# Reading a Small Helical Groove: Lessons from a Minibinder Series

Some protein surfaces offer a binder deep pockets and obvious charges to grip. Others offer a shallow, mostly apolar face built from small side chains, with a few polar groups at its margins. The second kind is harder. Greasy contacts must supply much of the hold, yet small residues give each binder side chain little to press against, so shape matters a great deal. An acidic residue at the edge adds a further question, because a binder's own acids may sit badly beside it.

The target here is a putative pterin-4-alpha-carbinolamine dehydratase from Chloroflexota, and the binder is an 89-residue minibinder. Structures and outcomes alike were computed, not measured, so every statement about binding below is a prediction.

Target sequence: MAHTPLTDEQIAESLETLPGWTRQGETLTRTYALPSYMAGLAFACAVGTVCEGLDHHPDLFIGWKKVTVSFTTHDAGSRITEWDVKAARAVDTLGYPNA

Starting binder sequence: GSEEELDRRFRRLIREQKRIMKRQFEARGYEVEVSDDSIVVYEDGEPFLVLKSEALRIMLEKAPEEFLEFLRGYGLDTRKFREAYRREF

Structure prediction before any mutation:
């Protein structure tokens, strides 16, 4: 199926249902604060596992007691698509509080 | 119908997977909280790993071998998880 870039209005509407996620250029991005570095690694692995189930993967930045998750669709010219929104929602289903 | 039966199988499987996770994480010194909606593993009183049942459904349905690999990363013994999966599928 073709990966159609979302319009700016569609992205804004999608973000209304994705608390904690922001648009940063052509990515949907969220940063999680974790109580330890190892909790951050555990979170990153859980994100990777659920995203493998969707066959849509983020970039992950693992810092000191924080993890940033960033989605874009490379096949759509590195633009935000509905697949990025779906994946962000799947990350939300992990149920981590904050950030 | 068959979609309803599939959902029932996954609900049973998720419940059993959470039970096995609780047992094995507790044996390794973690405190674990299981509910209908989630499993939370605590280290030193702080959430270390959080999995809502909805995320487990995605993992078990779409990436079951990767889920086992994820569990092995914590040193868990995946034989019971695999046995439970085979009982339903």
């Amino acid at each position: 199926m073709a990966h159609t870039p979302l319009t700016d209005e569609q992205i804004a509407e999608s973000l209304e249902t994705l608390p904690g996620w922001t648009r940063q250029g052509e990515t949907l991005t969220r940063t999680y604060a974790l109580p330890s570095y190892m909790a951050g690694l555990a979170f990153a692995c859980a994100v990777g596992t659920v995203c493998e189930g969707l066959d849509h993967h983020p970039d992950l930045f693992i810092g000191w007691k924080k993890v940033t998750v960033s989605f874009t669709t490379h096949d759509a010219g590195s633009r935000i698509t509905e697949w990025d929104v779906k994946a962000a929602r799947a990350v939300d289903t992990l149920g981590y509080p904050n950030a | 119908g068959s979609e309803e039966e599939l959902d029932r199988r996954f609900r049973r499987l998720i419940r059993e997977q959470k039970r096995i996770m609780k047992r094995q994480f507790e044996a390794r010194g973690y405190e674990v909280e299981v509910s209908d909606d989630s499993i939370v593993v605590y280290e030193d009183g702080e959430p270390f790993l959080v999995l809502k049942s909805e995320a487990l459904r995605i993992m078990l349905e779409k990436a079951p071998e990767e889920f086992l690999e994820f569990l092995r990363g914590y040193g868990l013994d995946t034989r019971k998880f695999r046995e439970a999966y085979r009982r339903e599928f």

The site lies mainly on two stretches of target helix. One carries M38, A39, A42, C45, A46, T49, V50 and E52; the other ends in A90, T93 and L94, followed by G95 and Y96 in a loop. For the starting binder, the model gave no trustworthy placement on this surface. Each trial below altered the current lead, meaning the best design up to that point.

## Helices 3 and 4: positions 74 and 83

Trial 1 combined two substitutions in the binder, Y74N in helix 3 and E83R in helix 4. The pair was predicted to bind better than the start and became the current lead. With no reliable earlier pose, there were no old contacts to compare. In the new one, N74 only grazed the target's A42, and R83 made no lasting contact. Neither contact accounts for the gain, and the trial cannot say which substitution mattered.

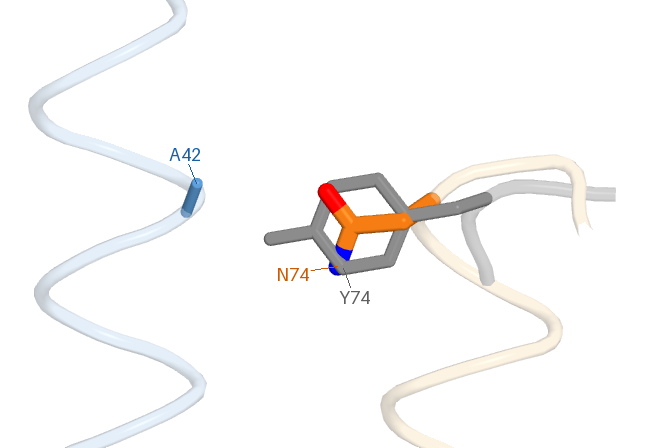
Close-up of Y74N near the target's A42, with the old side chain in gray, the new one in orange and the target in blue. Here and below, any dashes link polar atoms that lie close in one sampled model; the description keeps to bonds found in a majority of the models.

## Strand 3 beside T93, L94 and G95

Trial 2 made the substitution K52Y, in the binder's strand 3. The variant was much less likely to bind, by the model, and the current lead stayed in place. K52 had lain against the target's T93, L94 and G95, while the backbones of K52 and L94 shared a hydrogen bond. With Y52 the predicted complex lost its definition. Tyrosine swaps a flexible, charged chain for a bulky, neutral ring, which probably suited this edge poorly.

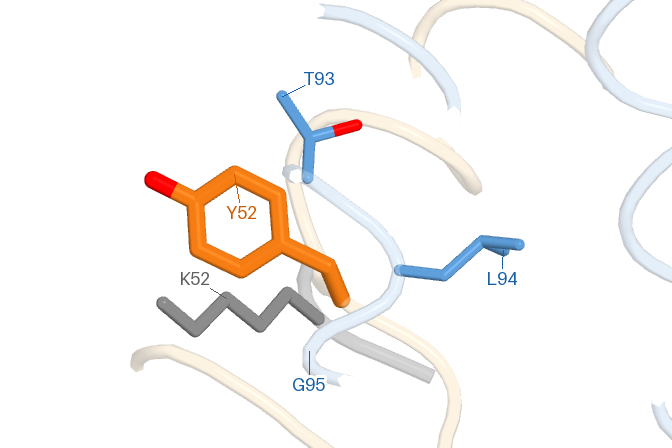
Close-up of K52Y, laid onto the earlier design's pose, with the target's T93, L94 and G95.

Trial 3 placed a different residue at the same position: K52R. This design was expected to be a stronger binder and took over as the current lead. R52 kept everything K52 had, touching T93, L94 and G95 of the target and preserving the backbone hydrogen bond with L94. The listed contacts therefore do not explain the gain. One plausible reason is that arginine keeps the positive charge but has a larger head group.

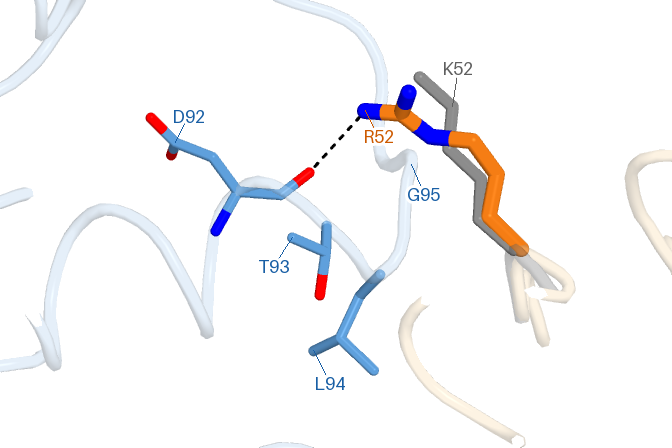
Close-up of K52R, with the target's D92, T93, L94 and G95.

## Position 48, the loop, and helix 3

Trial 4 joined F48M, in strand 3, to A63V, in the loop after helix 2. The double variant was predicted to bind far worse, and it was set aside. In the current lead, F48 covered the target's M38, A39 and A42, while A63 rested against the target's E52. Neither contact could be read with any trust in the variant. Losing the aromatic ring and enlarging the small loop residue are both possible causes, but the pair does not separate them.

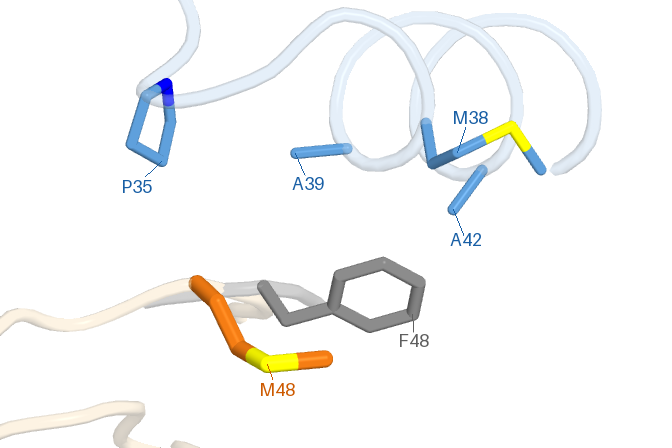
Close-up of F48M, laid onto the earlier design's pose, with the target's P35, M38, A39 and A42.

Trial 5 returned to helix 3 with N74F. The model rated it more likely to bind, and it became the current lead. Where N74 had only brushed the target's A42, F74 settled firmly against it. Both residues are uncharged, but phenylalanine is larger and apolar, so it probably covered this small, greasy alanine better. Since this was the only change, the predicted gain belongs to it.

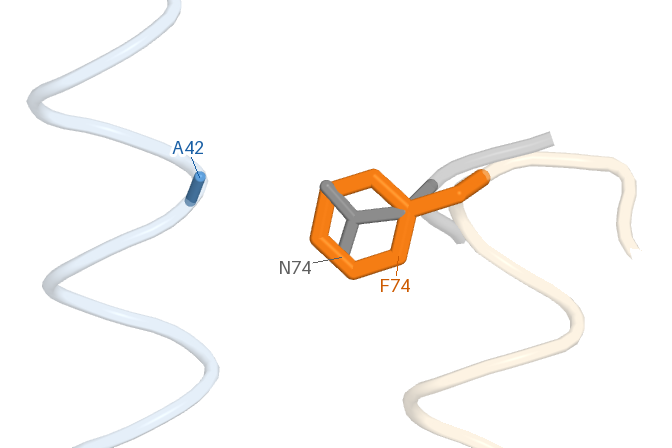
Close-up of N74F, with the target's A42.

## Helix 2 against A46, T49 and V50

Trial 6 paired R52T in strand 3 with M59L in helix 2. Together they were expected to give a much weaker binder, and the current lead was kept. Before the change, R52 touched the target's T93, L94 and G95 and shared the backbone hydrogen bond with L94; M59 filled in against A46, T49 and V50. The variant had no dependable pose. Threonine is short and uncharged, which may have hurt at 52, but the share owed to M59L is unknown.

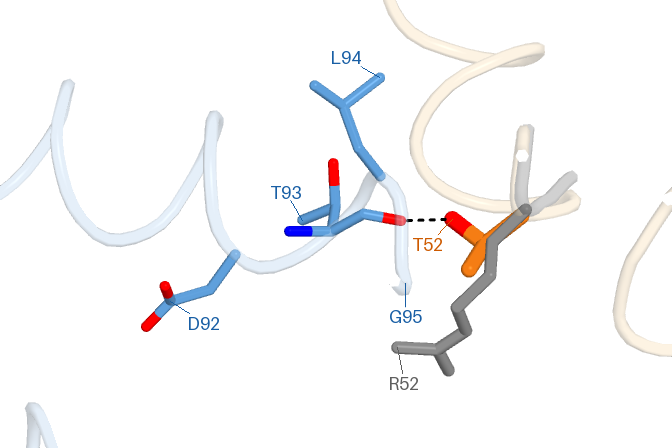
Close-up of R52T, with the target's D92, T93, L94 and G95.

Trial 7 tested position 59 by itself, with M59I. Even this modest-looking substitution was predicted to bind far worse, so the lead did not change. I59 still met the target's T49 and V50 but no longer reached A46. The neighboring I58 picked up the target's G53, evidently without making up the difference. Isoleucine is as greasy as methionine but shorter, and that loss of reach is the likeliest reason.

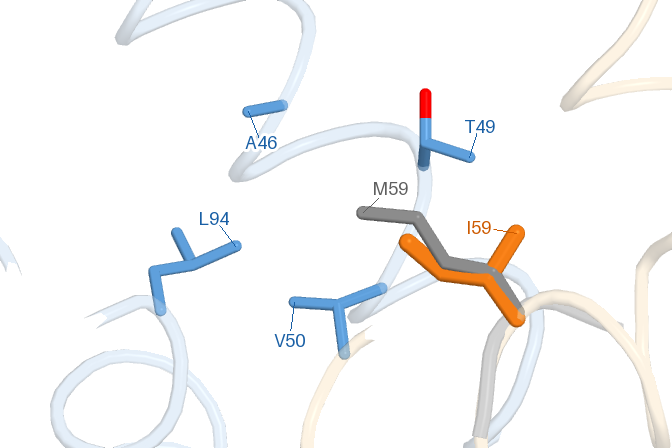
Close-up of M59I, with the target's A46, T49, V50 and L94.

## Helix 3 and the loop near E52

Trial 8 introduced E66L and F70L, both in helix 3. The design was much less likely to bind, by the model, and was not carried forward. E66 had sat against the target's E52, two negative charges close together; L66 removed that clash and also touched T49. L70, however, kept only C45, where F70 had covered both C45 and A46. New contacts from I58 to the target's G53, and a hydrogen bond from the backbone of F48 to Y96, did not rescue the prediction. The smaller, non-aromatic side chain at 70 may have been costly, though the two substitutions were not tested apart.

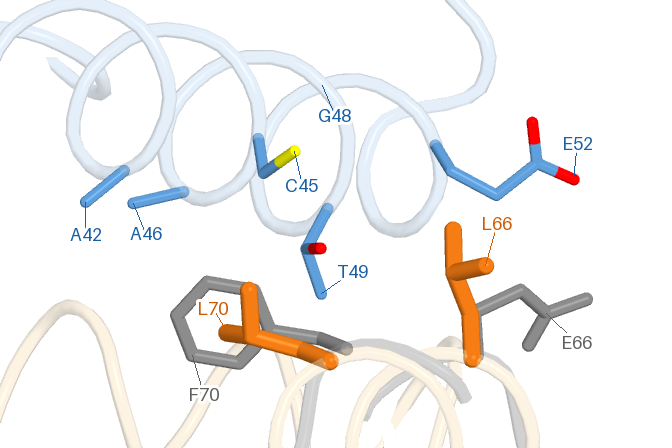
Close-up of F70L and E66L, with the target's A42, C45, A46, G48, T49 and E52.

Trial 9 changed the loop alone, with A63N. It was expected to be a far weaker binder, and the current lead held. N63 still rested on the target's E52, as A63 had, and the binder's I58 gained contact with the target's G53 and L54. On contacts alone, this should not look like a loss. Asparagine is larger and more polar than alanine, so a poorer fit in the loop is a reasonable guess, but only a guess.

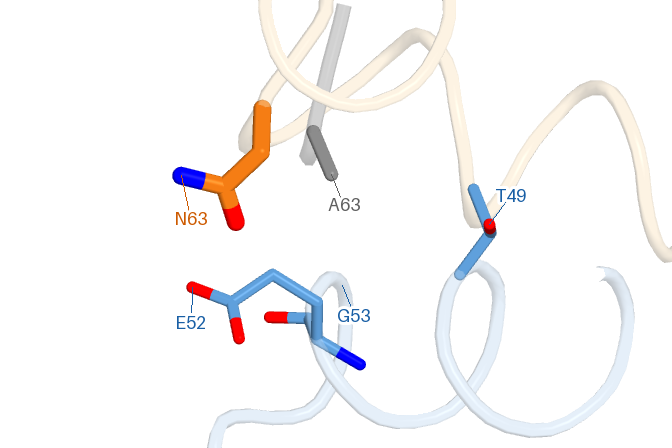
Close-up of A63N, with the target's T49, E52 and G53.

## Strand 3 and helix 2 again

Trial 10 brought R52M. The variant was predicted to bind worse than the current lead, a clear drop but not among the largest. M52 reproduced the whole contact list of R52: the target's T93, L94 and G95, and the backbone hydrogen bond with L94. What it lacked was the positive charge, and that is the simplest inference for the decline. A long side chain that touches the right residues was apparently not enough.

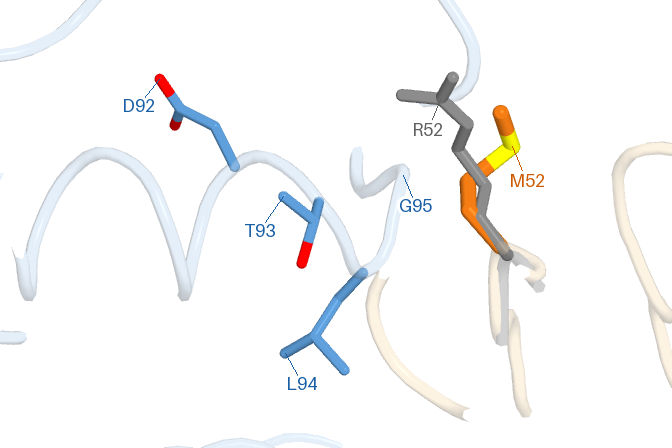
Close-up of R52M, with the target's D92, T93, L94 and G95.

Trial 11 combined M59S in helix 2 with R87E in helix 4. By the model, the pair was much less likely to bind, and the lead remained as it was. M59 had been lying over the target's A46, T49 and V50, whereas R87 had no lasting contact to lose. The variant's pose could not be trusted. Serine is small and polar, a poor stand-in for methionine on this surface, so M59S is the more natural suspect; still, R87E was never tested separately.

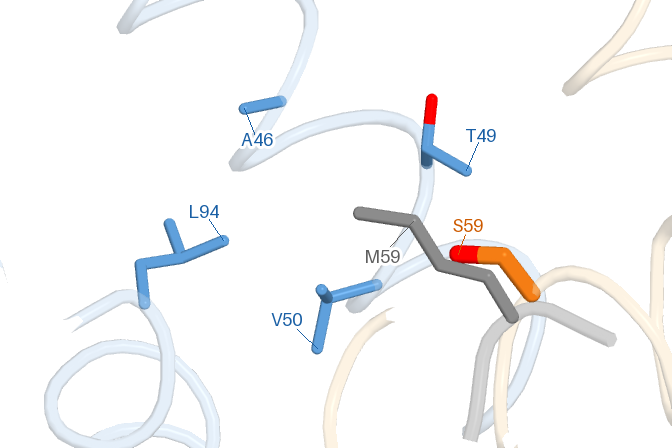
Close-up of M59S, with the target's A46, T49, V50 and L94.

Trial 12 made F48Y, a change of a single hydroxyl group in strand 3. The result was expected to be a weaker binder, by a plain margin, and it was dropped. Y48 touched the same target residues as F48, namely M38, A39 and A42, and I58 of the binder added G53. The contacts thus give no direct explanation. The added polar group may have been unwelcome against such an apolar patch.

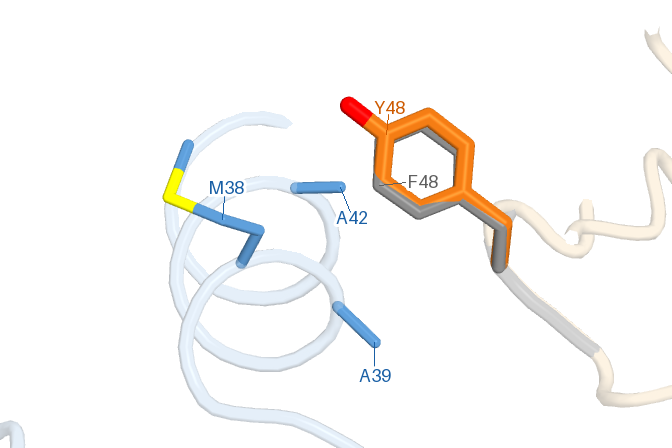
Close-up of F48Y, with the target's M38, A39 and A42.

## Helix 3 and its neighbors

Trial 13 substituted F70I. On its own it was predicted to bind far worse, leaving the current lead untouched. F70 had covered the target's C45 and A46; I70 kept C45, lost A46 and picked up T49, while I58 gained G53. The number of neighbors hardly fell, so counting them would mislead. Isoleucine is apolar too, which suggests that the size or flat shape of the aromatic ring mattered here.

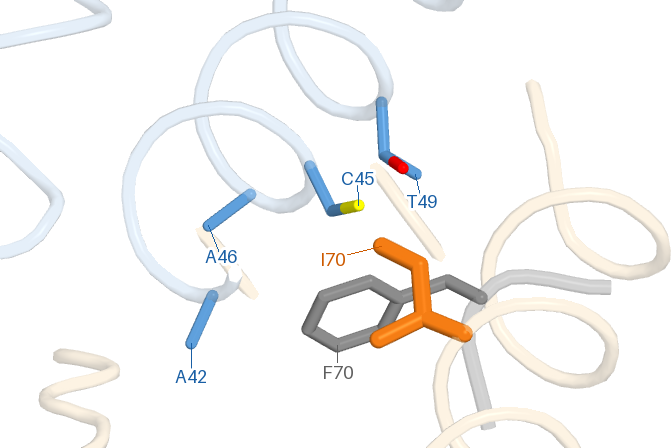
Close-up of F70I, with the target's A42, C45, A46 and T49.

Trial 14 set K62T, in helix 2, alongside F74K, in helix 3. The combination was much less likely to bind, by the model, and the lead stood. K62 had rested on the target's G53 and F74 on its A42; afterward neither position had a credible arrangement. Putting a charged lysine where a greasy ring had met an alanine is an unfavorable exchange in principle, but K62T may have contributed.

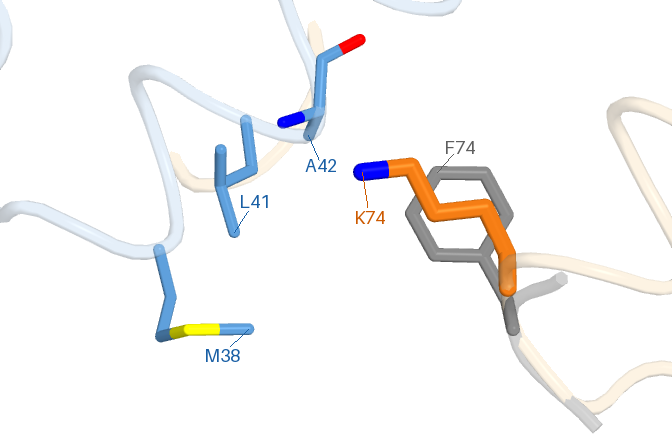
Close-up of F74K, laid onto the earlier design's pose, with the target's M38, L41 and A42.

Trial 15 joined P47V, in strand 3, to E66S, in helix 3. This pair was expected to be a stronger binder and became the current lead. V47 grazed the target's P35 and A39 just as P47 had. S66 touched T49 and E52 only lightly, but it no longer set a negative charge beside the acidic E52, and the binder's L49 now lay against A42. Relief of that repulsion is a sensible inference, although the credit cannot be divided between the two substitutions.

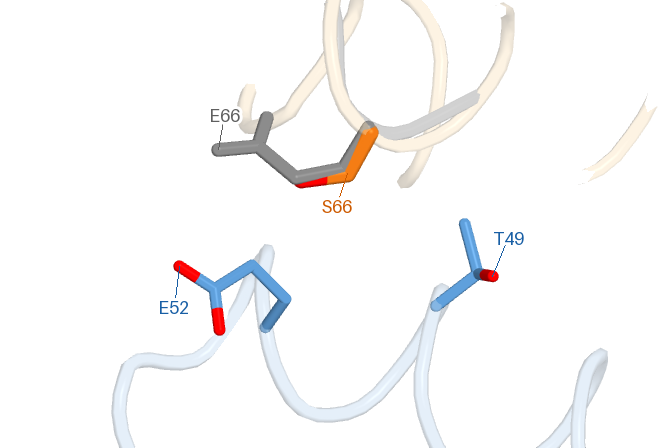
Close-up of E66S, with the target's T49 and E52.

Trial 16 made F70K. The charged variant was predicted to bind far worse, and the current lead was retained. In that lead, F70 covered the target's C45, A46 and T49; with K70 no clear pose remained. Lysine is long enough to span some distance, but its charge is a poor match for this largely apolar patch.

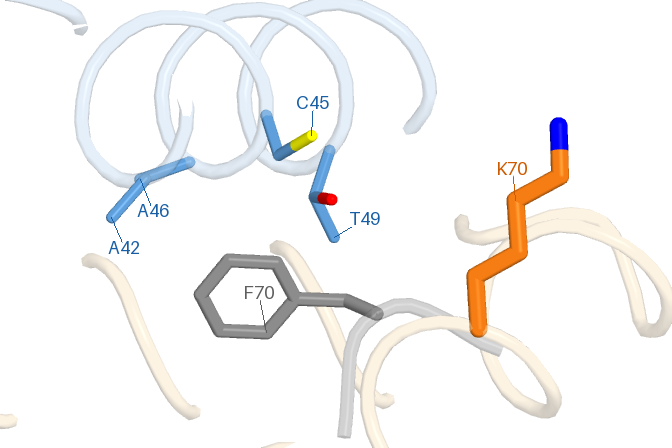
Close-up of F70K, laid onto the earlier design's pose, with the target's A42, C45, A46 and T49.

## The assembled interface

The best design overall was the one from trial 15. It differs from the start by P47V, K52R, E66S, Y74F and E83R, and it was predicted to bind far better than the start, with a well-defined interface.

Final binder sequence: GSEEELDRRFRRLIREQKRIMKRQFEARGYEVEVSDDSIVVYEDGEVFLVLRSEALRIMLEKAPESFLEFLRGFGLDTRKFRRAYRREF

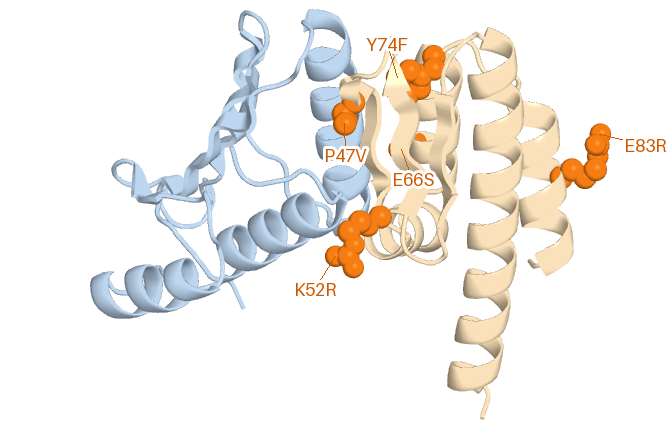
The whole final complex, with the target in pale blue, the binder in pale orange, and the side chains that differ from the start as orange spheres.

## What this target wants from a binder

The predictions favor an apolar core with aromatic rings at two positions. F70 should cover C45, A46 and T49: isoleucine and lysine each failed there alone, and leucine failed in a pair. F48 should cover M38, A39 and A42, where even tyrosine was predicted to be worse. At 74, phenylalanine on A42 was favored over asparagine; lysine fared badly, but only alongside K62T, and the original tyrosine was never compared directly.

Between these rings and the loop, M59 is the favored fit for A46, T49 and V50. Isoleucine alone was predicted to be much worse, while leucine and serine failed only in company. In the loop, A63 is best left small: asparagine failed alone, valine in a pair.

At the edge formed by T93, L94 and G95, position 52 favors a long, positively charged side chain, arginine ahead of lysine. Methionine kept the contacts but not the predicted strength.

Near the target's E52, an acid at 66 is probably best avoided. Serine appeared in a better design and leucine in a worse one, each with a partner, so the ideal residue remains open. Above all, matching contacts did not guarantee a matching prediction: size, charge and polarity have to suit the surface as well.